Interviewer: How does a binder grip a surface where charged side chains sit among exposed hydrocarbon? Our target is the malonate decarboxylase acyl carrier protein of Bradyrhizobium diazoefficiens.

Target sequence: MEDLSFRHPVRARADGARRSAIVGIVASGNLEVLVERVLPDAECAIDIKTAAVGFGEVWRAVIGDFVERYSPGGLKFSINDGGARPDTVSLRLAQAVRSIAENGQ

Starting 79-residue minibinder: GLSDKEKLEIVDELDEEAYNLLIKGGKPTVKDVLKFNRYVDDKFDPYSDADQDAVSGIHSEKSPYLFDVDFNTIIKAAQ

The two are predicted to dock like this:
Amino acid sequence: MEDLSFRHPVRARADGARRSAIVGIVASGNLEVLVERVLPDAECAIDIKTAAVGFGEVWRAVIGDFVERYSPGGLKFSINDGGARPDTVSLRLAQAVRSIAENGQ
Amino acid sequence: GLSDKEKLEIVDELDEEAYNLLIKGGKPTVKDVLKFNRYVDDKFDPYSDADQDAVSGIHSEKSPYLFDVDFNTIIKAAQ
């Protein structure tokens, strides 16, 4: 197991009124993401527990690319990874952003 | 948008592209990883269960070596 933590400045609060969402589970696609609206609007944070040791550079790049594309201001992501592929990580993070952006929940 | 059949064909193409990277006998670069991620994000709807299954692990029967293991294990399996 390896613990990684990333923090990024962003320009604006992520859309939506939901305070949290959970997408995936470790047994399904090897990746579970909890997203919480708990940070100031101009930053985001990504905390990772991963079963795959030594992929910090890949994680840094994937997370950086995700933040650049989605600008998830105010959001903290907590990732529990059982060994998902990087493309699964990217798509599941996109799911988390859309899930917390939904109205009415 | 793409049909479900077209999305499954793209997932098969992605598996072939990952296989081609492994044939080069090298560790995929960060640039290669981001290329795959952007391709996937451009072609798939994260709210579609079919799309999530197609990318994350629905291919354990079709492509068990690529979707059941992490990036490092795929590279080792090609050796």

Designer: It has to repay the cost of displacing water from that surface. All structures and binding effects here are computed estimates awaiting experimental confirmation. Each mutant carries binder replacements and is compared with the working design, the best so far.

Interviewer: What does alanine 18 to glutamate do?

Designer: Predicted affinity is essentially unchanged, so alanine stays. In helix 1, it only grazes the target's Arg85; the mutant cannot be placed reliably.

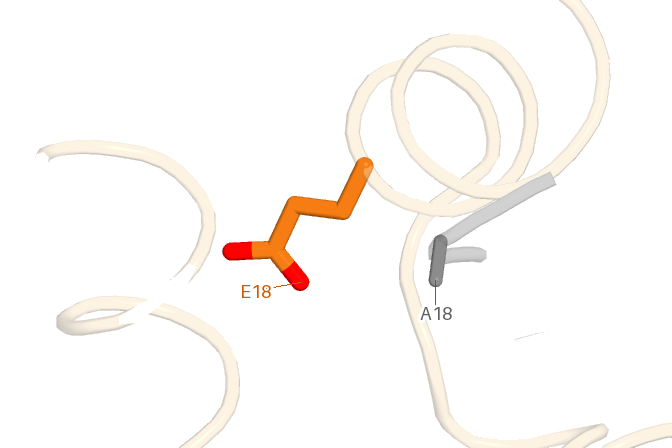
Alanine 18 to glutamate, old side chain gray and new orange, with target residues, otherwise blue, too distant to appear. Dashes in these pictures mark polar contacts in a single prediction; some don't hold up in repeat predictions, and the text doesn't count them.

Interviewer: Arginine 38 to tyrosine, with tyrosine 47 to aspartate?

Designer: Predicted affinity falls. Arg38, in helix 2, pairs with the target's Asp65 and Glu68, while loop residue Tyr47 hydrogen-bonds to target Arg98, Ser99 and Glu102. Either loss could matter, but the new pose is uncertain.

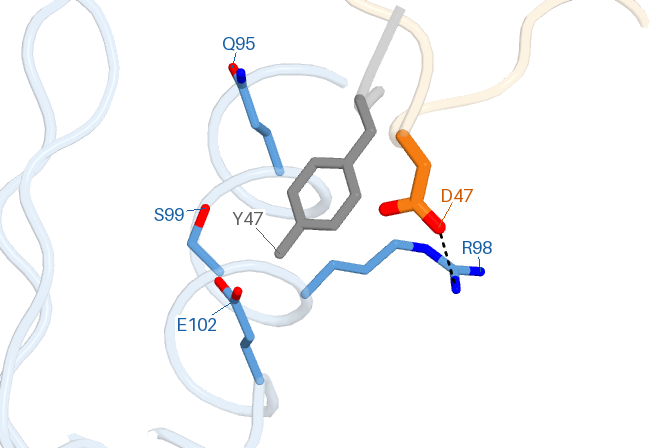
Tyrosine 47 to aspartate, with target Arg98, Ser99 and Glu102.

Interviewer: Glutamine 52 to histidine and valine 55 to alanine?

Designer: The pair is computed to be unfavorable. Both original helix 3 residues lie against target Leu91, and Gln52 hydrogen-bonds to target Arg92 and Gln95. Without a dependable mutant pose, poorer coverage is only an inference.

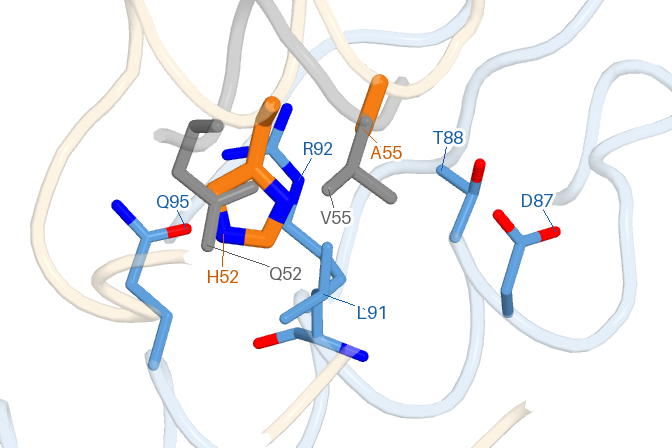
Glutamine 52 to histidine and valine 55 to alanine, with target Leu91, Arg92 and Gln95.

Interviewer: Valine 30 to tyrosine, plus aspartate 41 to isoleucine?

Designer: Predicted affinity is lower. In helix 2, Val30 touches target Ala61, and Asp41 forms a salt bridge with target Arg69. Isoleucine cannot pair charges and tyrosine may crowd, though the resulting arrangement is unclear.

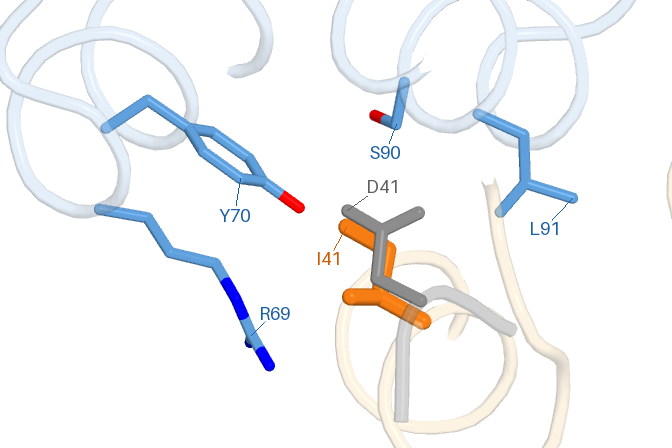
Aspartate 41 to isoleucine, with target Arg69 and Ser90.

Interviewer: Asparagine 37 to glutamine?

Designer: Predicted affinity falls. From helix 2, Asn37 hydrogen-bonds to the target backbone at Pro86 and Asp87. Glutamine's longer reach may misplace the same amide, although no trustworthy pose emerges.

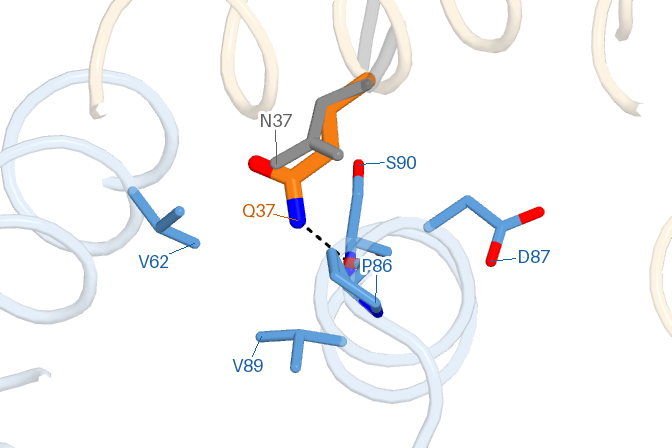
Asparagine 37 to glutamine, with target Pro86, Asp87 and Ser90.

Interviewer: Aspartate 41 to tyrosine, with aspartate 70 to glutamine?

Designer: This is computed to be unfavorable. Asp70, in helix 4, has no regular target partner, so suspicion falls on losing Asp41's salt bridge again. Neither replacement is isolated, and the geometry is unresolved.

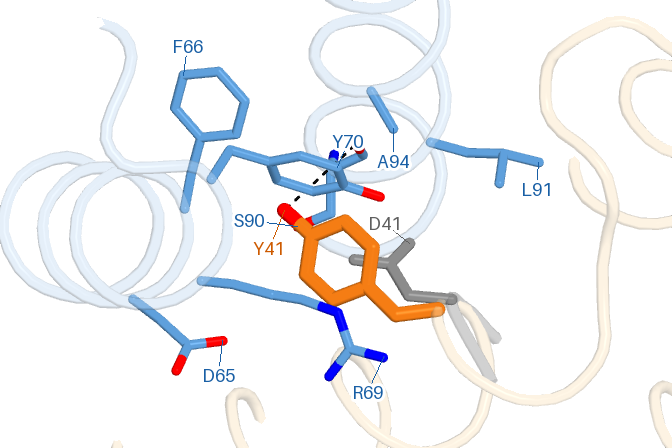
Aspartate 41 to tyrosine, with target Arg69, Tyr70 and Ser90.

Interviewer: Valine 40 to lysine and phenylalanine 67 to glutamate?

Designer: Predicted affinity is lower, so the start remains the working design. Val40 in helix 2 rests on target Asp87, and Phe67 in helix 4 on target Arg85. The new charges look complementary but may not repay lost packing; their placement is uncertain.

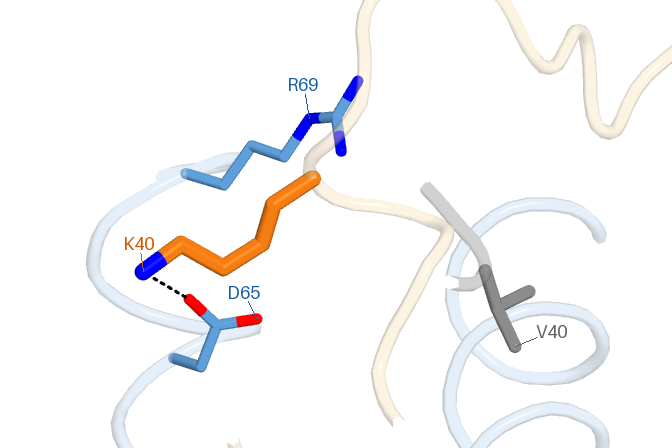
Valine 40 to lysine, with target Asp65 and Arg69.

Interviewer: Aspartate 49 to glutamine, with phenylalanine 71 to valine?

Designer: Predicted affinity rises, and both enter the working design. Gln49, in helix 3, brushes target Gln95, where aspartate had no lasting contact. Neither side chain at helix 4's position 71 consistently meets the target, so the contacts explain little.

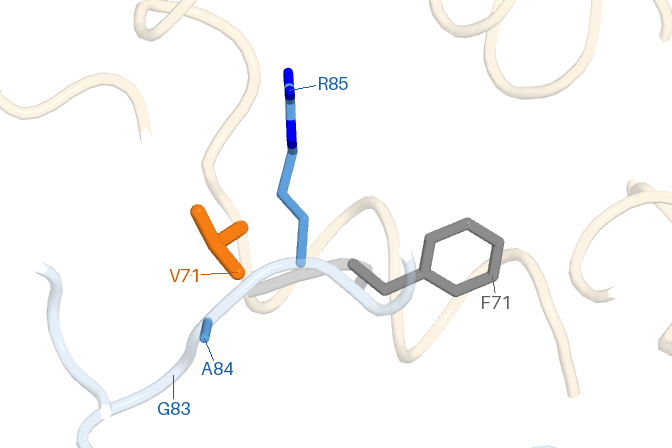
Phenylalanine 71 to valine, with target Gly83, Ala84 and Arg85.

Interviewer: Aspartate 45 to alanine?

Designer: Predicted affinity rises sharply, and alanine is kept. This helix 2 position gives up its salt bridge to target Arg98, and the binder shifts. Its Asp53 now pairs with target Arg92 and hydrogen-bonds to target Gln95, while its Asp15 and Pro46 lose contacts. The old bridge may have held a poorer overall fit.

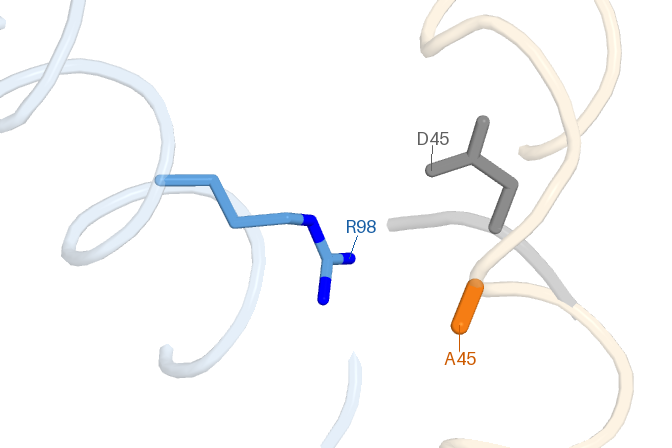
Aspartate 45 to alanine, with target Arg98.

Interviewer: Phenylalanine 44 to leucine?

Designer: Predicted affinity is slightly higher, so leucine carries forward. Both side chains lean from helix 2 onto target Leu91; the smaller may fit a little more comfortably.

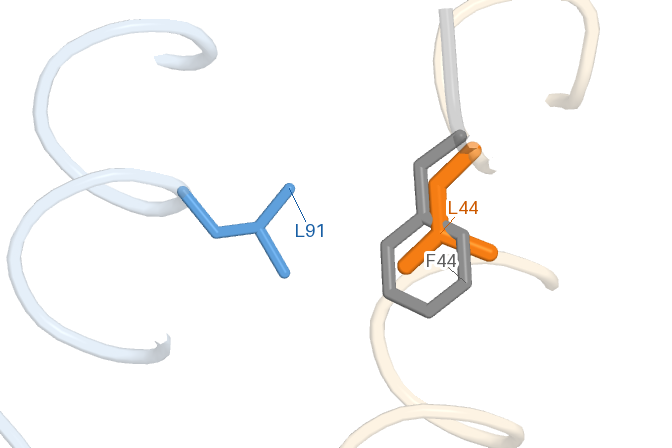
Phenylalanine 44 to leucine, with target Leu91.

Interviewer: Aspartate 53 to tyrosine?

Designer: That is computed to be unfavorable. Tyrosine reaches from helix 3 to the target's Gly24 backbone and lies against its Arg92, but sacrifices the Arg92 salt bridge and the hydrogen bond to target Gln95. A carboxylate apparently suits these partners better.

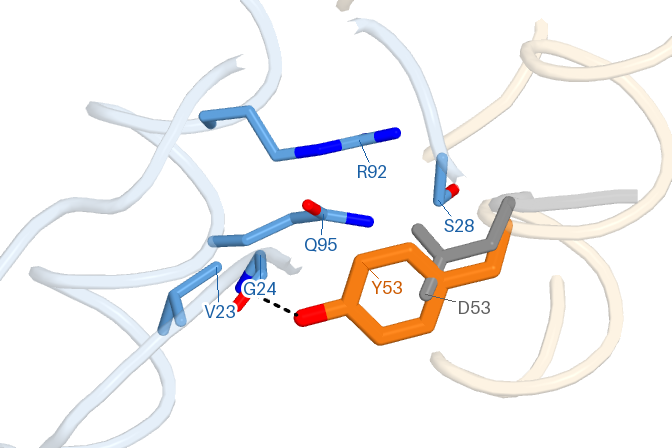
Aspartate 53 to tyrosine, with target Gly24, Arg92 and Gln95.

Interviewer: Serine 60 to alanine, with aspartate 70 to methionine?

Designer: Predicted affinity is much higher, and both are retained. Position 60, in helix 3, still only skims the target. Met70 settles against target Arg85 and Pro86, which aspartate did not engage, and binder Val71 now meets target Val58. Better nonpolar packing by helix 4 is plausible, though Ala60 may contribute.

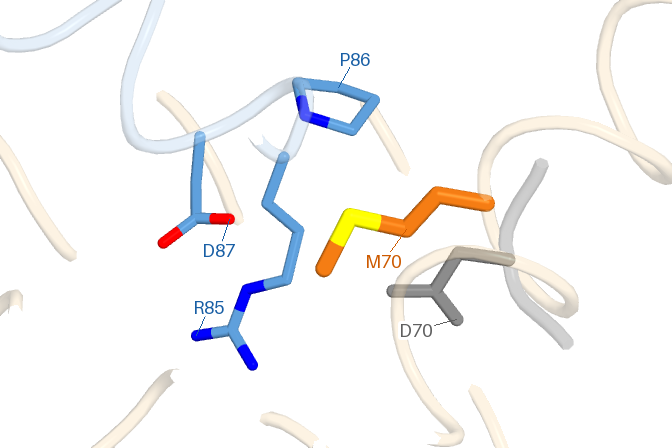
Aspartate 70 to methionine, with target Arg85, Pro86 and Asp87.

Interviewer: Methionine 70 to lysine?

Designer: Predicted affinity falls steeply. Lysine loses methionine's contacts with target Arg85 and Pro86. It is similarly long and flexible, so its positive charge near arginine is a likely problem.

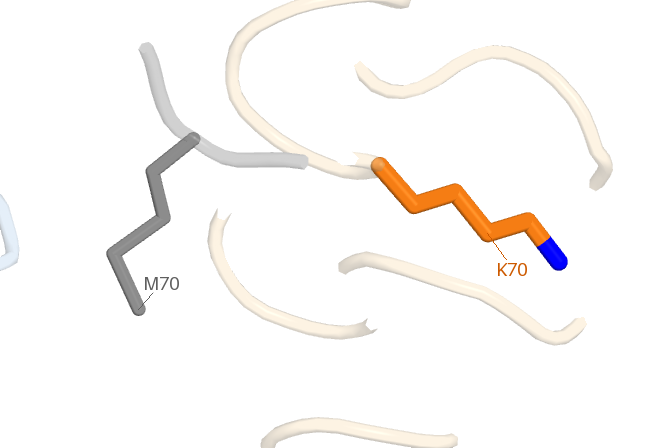
Methionine 70 to lysine, with no target residue near enough to show.

Interviewer: Glutamine 49 to aspartate, plus phenylalanine 67 to glutamine?

Designer: Predicted affinity holds about level, and the working design stands. Asp49 keeps touching target Gln95 but loses target Val23. Gln67 stays against target Arg85, trading contact with target Ala84 for a hydrogen bond to the neighboring Gly83 backbone. The effects could be small or cancel.

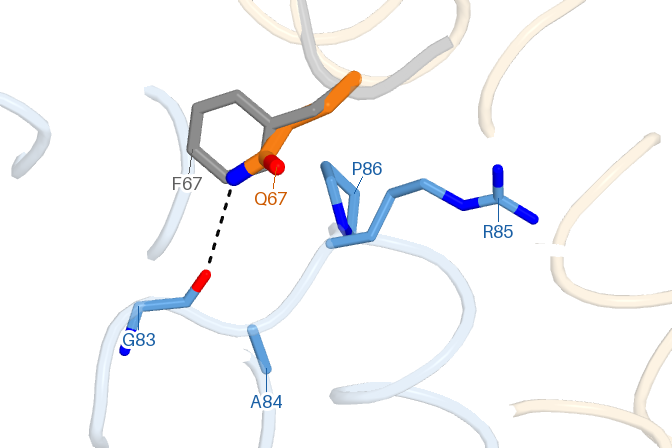
Phenylalanine 67 to glutamine, with target Gly83, Ala84 and Arg85.

Interviewer: Methionine 70 to tryptophan?

Designer: This is computed to be strongly unfavorable. The ring touches the target's Val58, Val62 and Pro86 but leaves its Arg85, and binder Asn37 switches its backbone partner from target Asp87 to Pro86. Rigid bulk may disturb the surrounding fit.

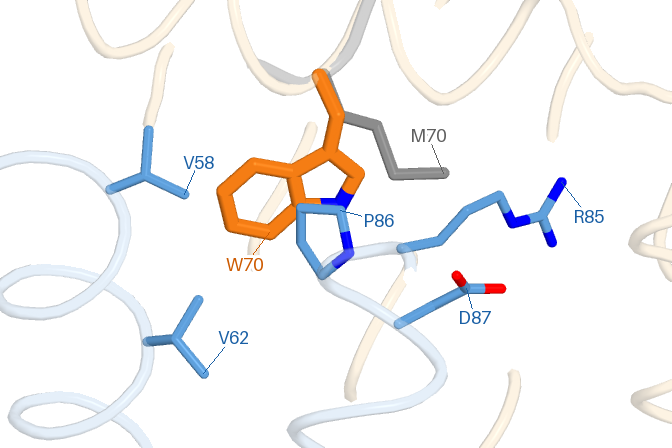
Methionine 70 to tryptophan, with target Val58, Val62 and Pro86.

Interviewer: Isoleucine 74 to tyrosine?

Designer: Predicted affinity is far lower. Tyrosine keeps this helix 4 position against target Val58 and Ala61 and adds Pro86. However, binder Asp41 exchanges target Tyr70 and Arg98 for other partners, suggesting that the larger ring displaces distant parts of the interface.

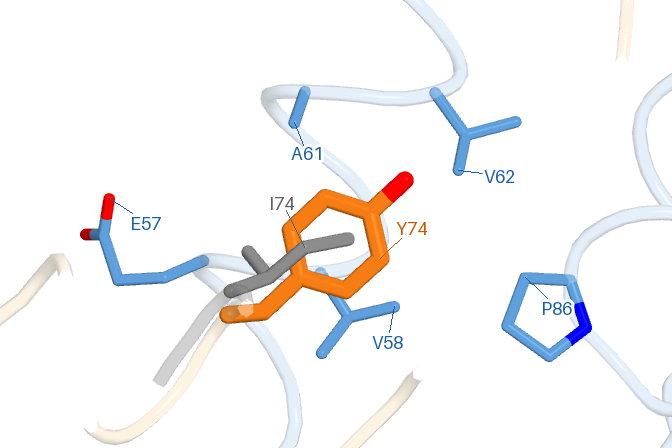
Isoleucine 74 to tyrosine, with target Val58, Ala61 and Pro86.

Interviewer: Asparagine 37 to tyrosine and alanine 60 to tyrosine?

Designer: Predicted affinity falls. Tyr37 covers target Pro86, Asp87 and Ser90 but loses asparagine's hydrogen bond to the backbone, while Tyr60 rests on target Arg85. Added packing seemingly fails to compensate, though either replacement could be responsible.

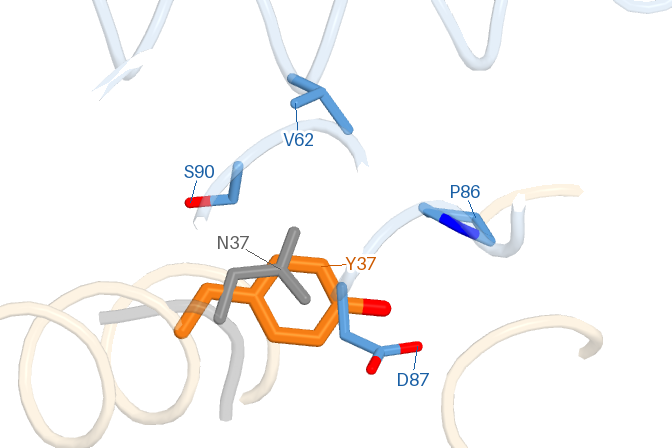
Asparagine 37 to tyrosine, with target Pro86, Asp87 and Ser90.

Interviewer: Which design ranks highest overall?

Designer: The one carrying Leu44, Ala45, Gln49, Ala60, Met70 and Val71, with predicted affinity far higher than the start's.

Its sequence: GLSDKEKLEIVDELDEEAYNLLIKGGKPTVKDVLKFNRYVDDKLAPYSQADQDAVSGIHAEKSPYLFDVMVNTIIKAAQ

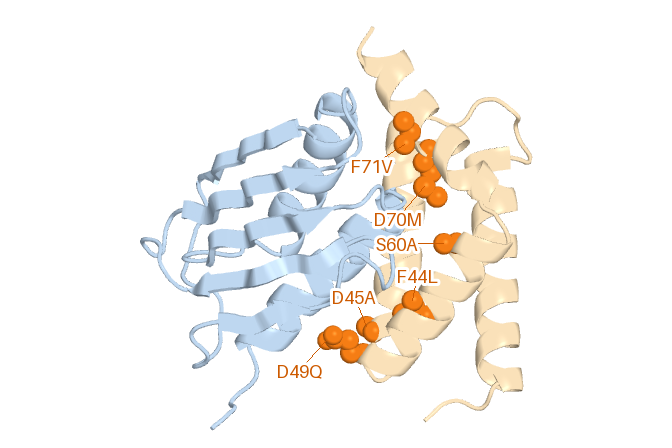
The final complex, target pale blue and binder pale orange, with side chains that differ from the start as orange spheres.

Interviewer: What does this target want from a binder?

Designer: The predictions favor nonpolar side chains of moderate size along binder helix 4: Met70 against target Arg85 and Pro86, and Val71 and Ile74 around target Val58. In helix 2, Leu44 is mildly preferred over phenylalanine against target Leu91.

They also favor short polar groups: binder Asn37 at the target's Asp87 backbone, binder Asp53 beside target Arg92, and probably binder Asp41 between target Arg69 and Arg98, though it changes only alongside other replacements.

In the binder, they argue against lysine or tryptophan at 70, tyrosine at 53 or 74, a longer amide at 37, and aspartate at 45 despite its salt bridge. An added contact appears to help only when the rest of the interface can accommodate it.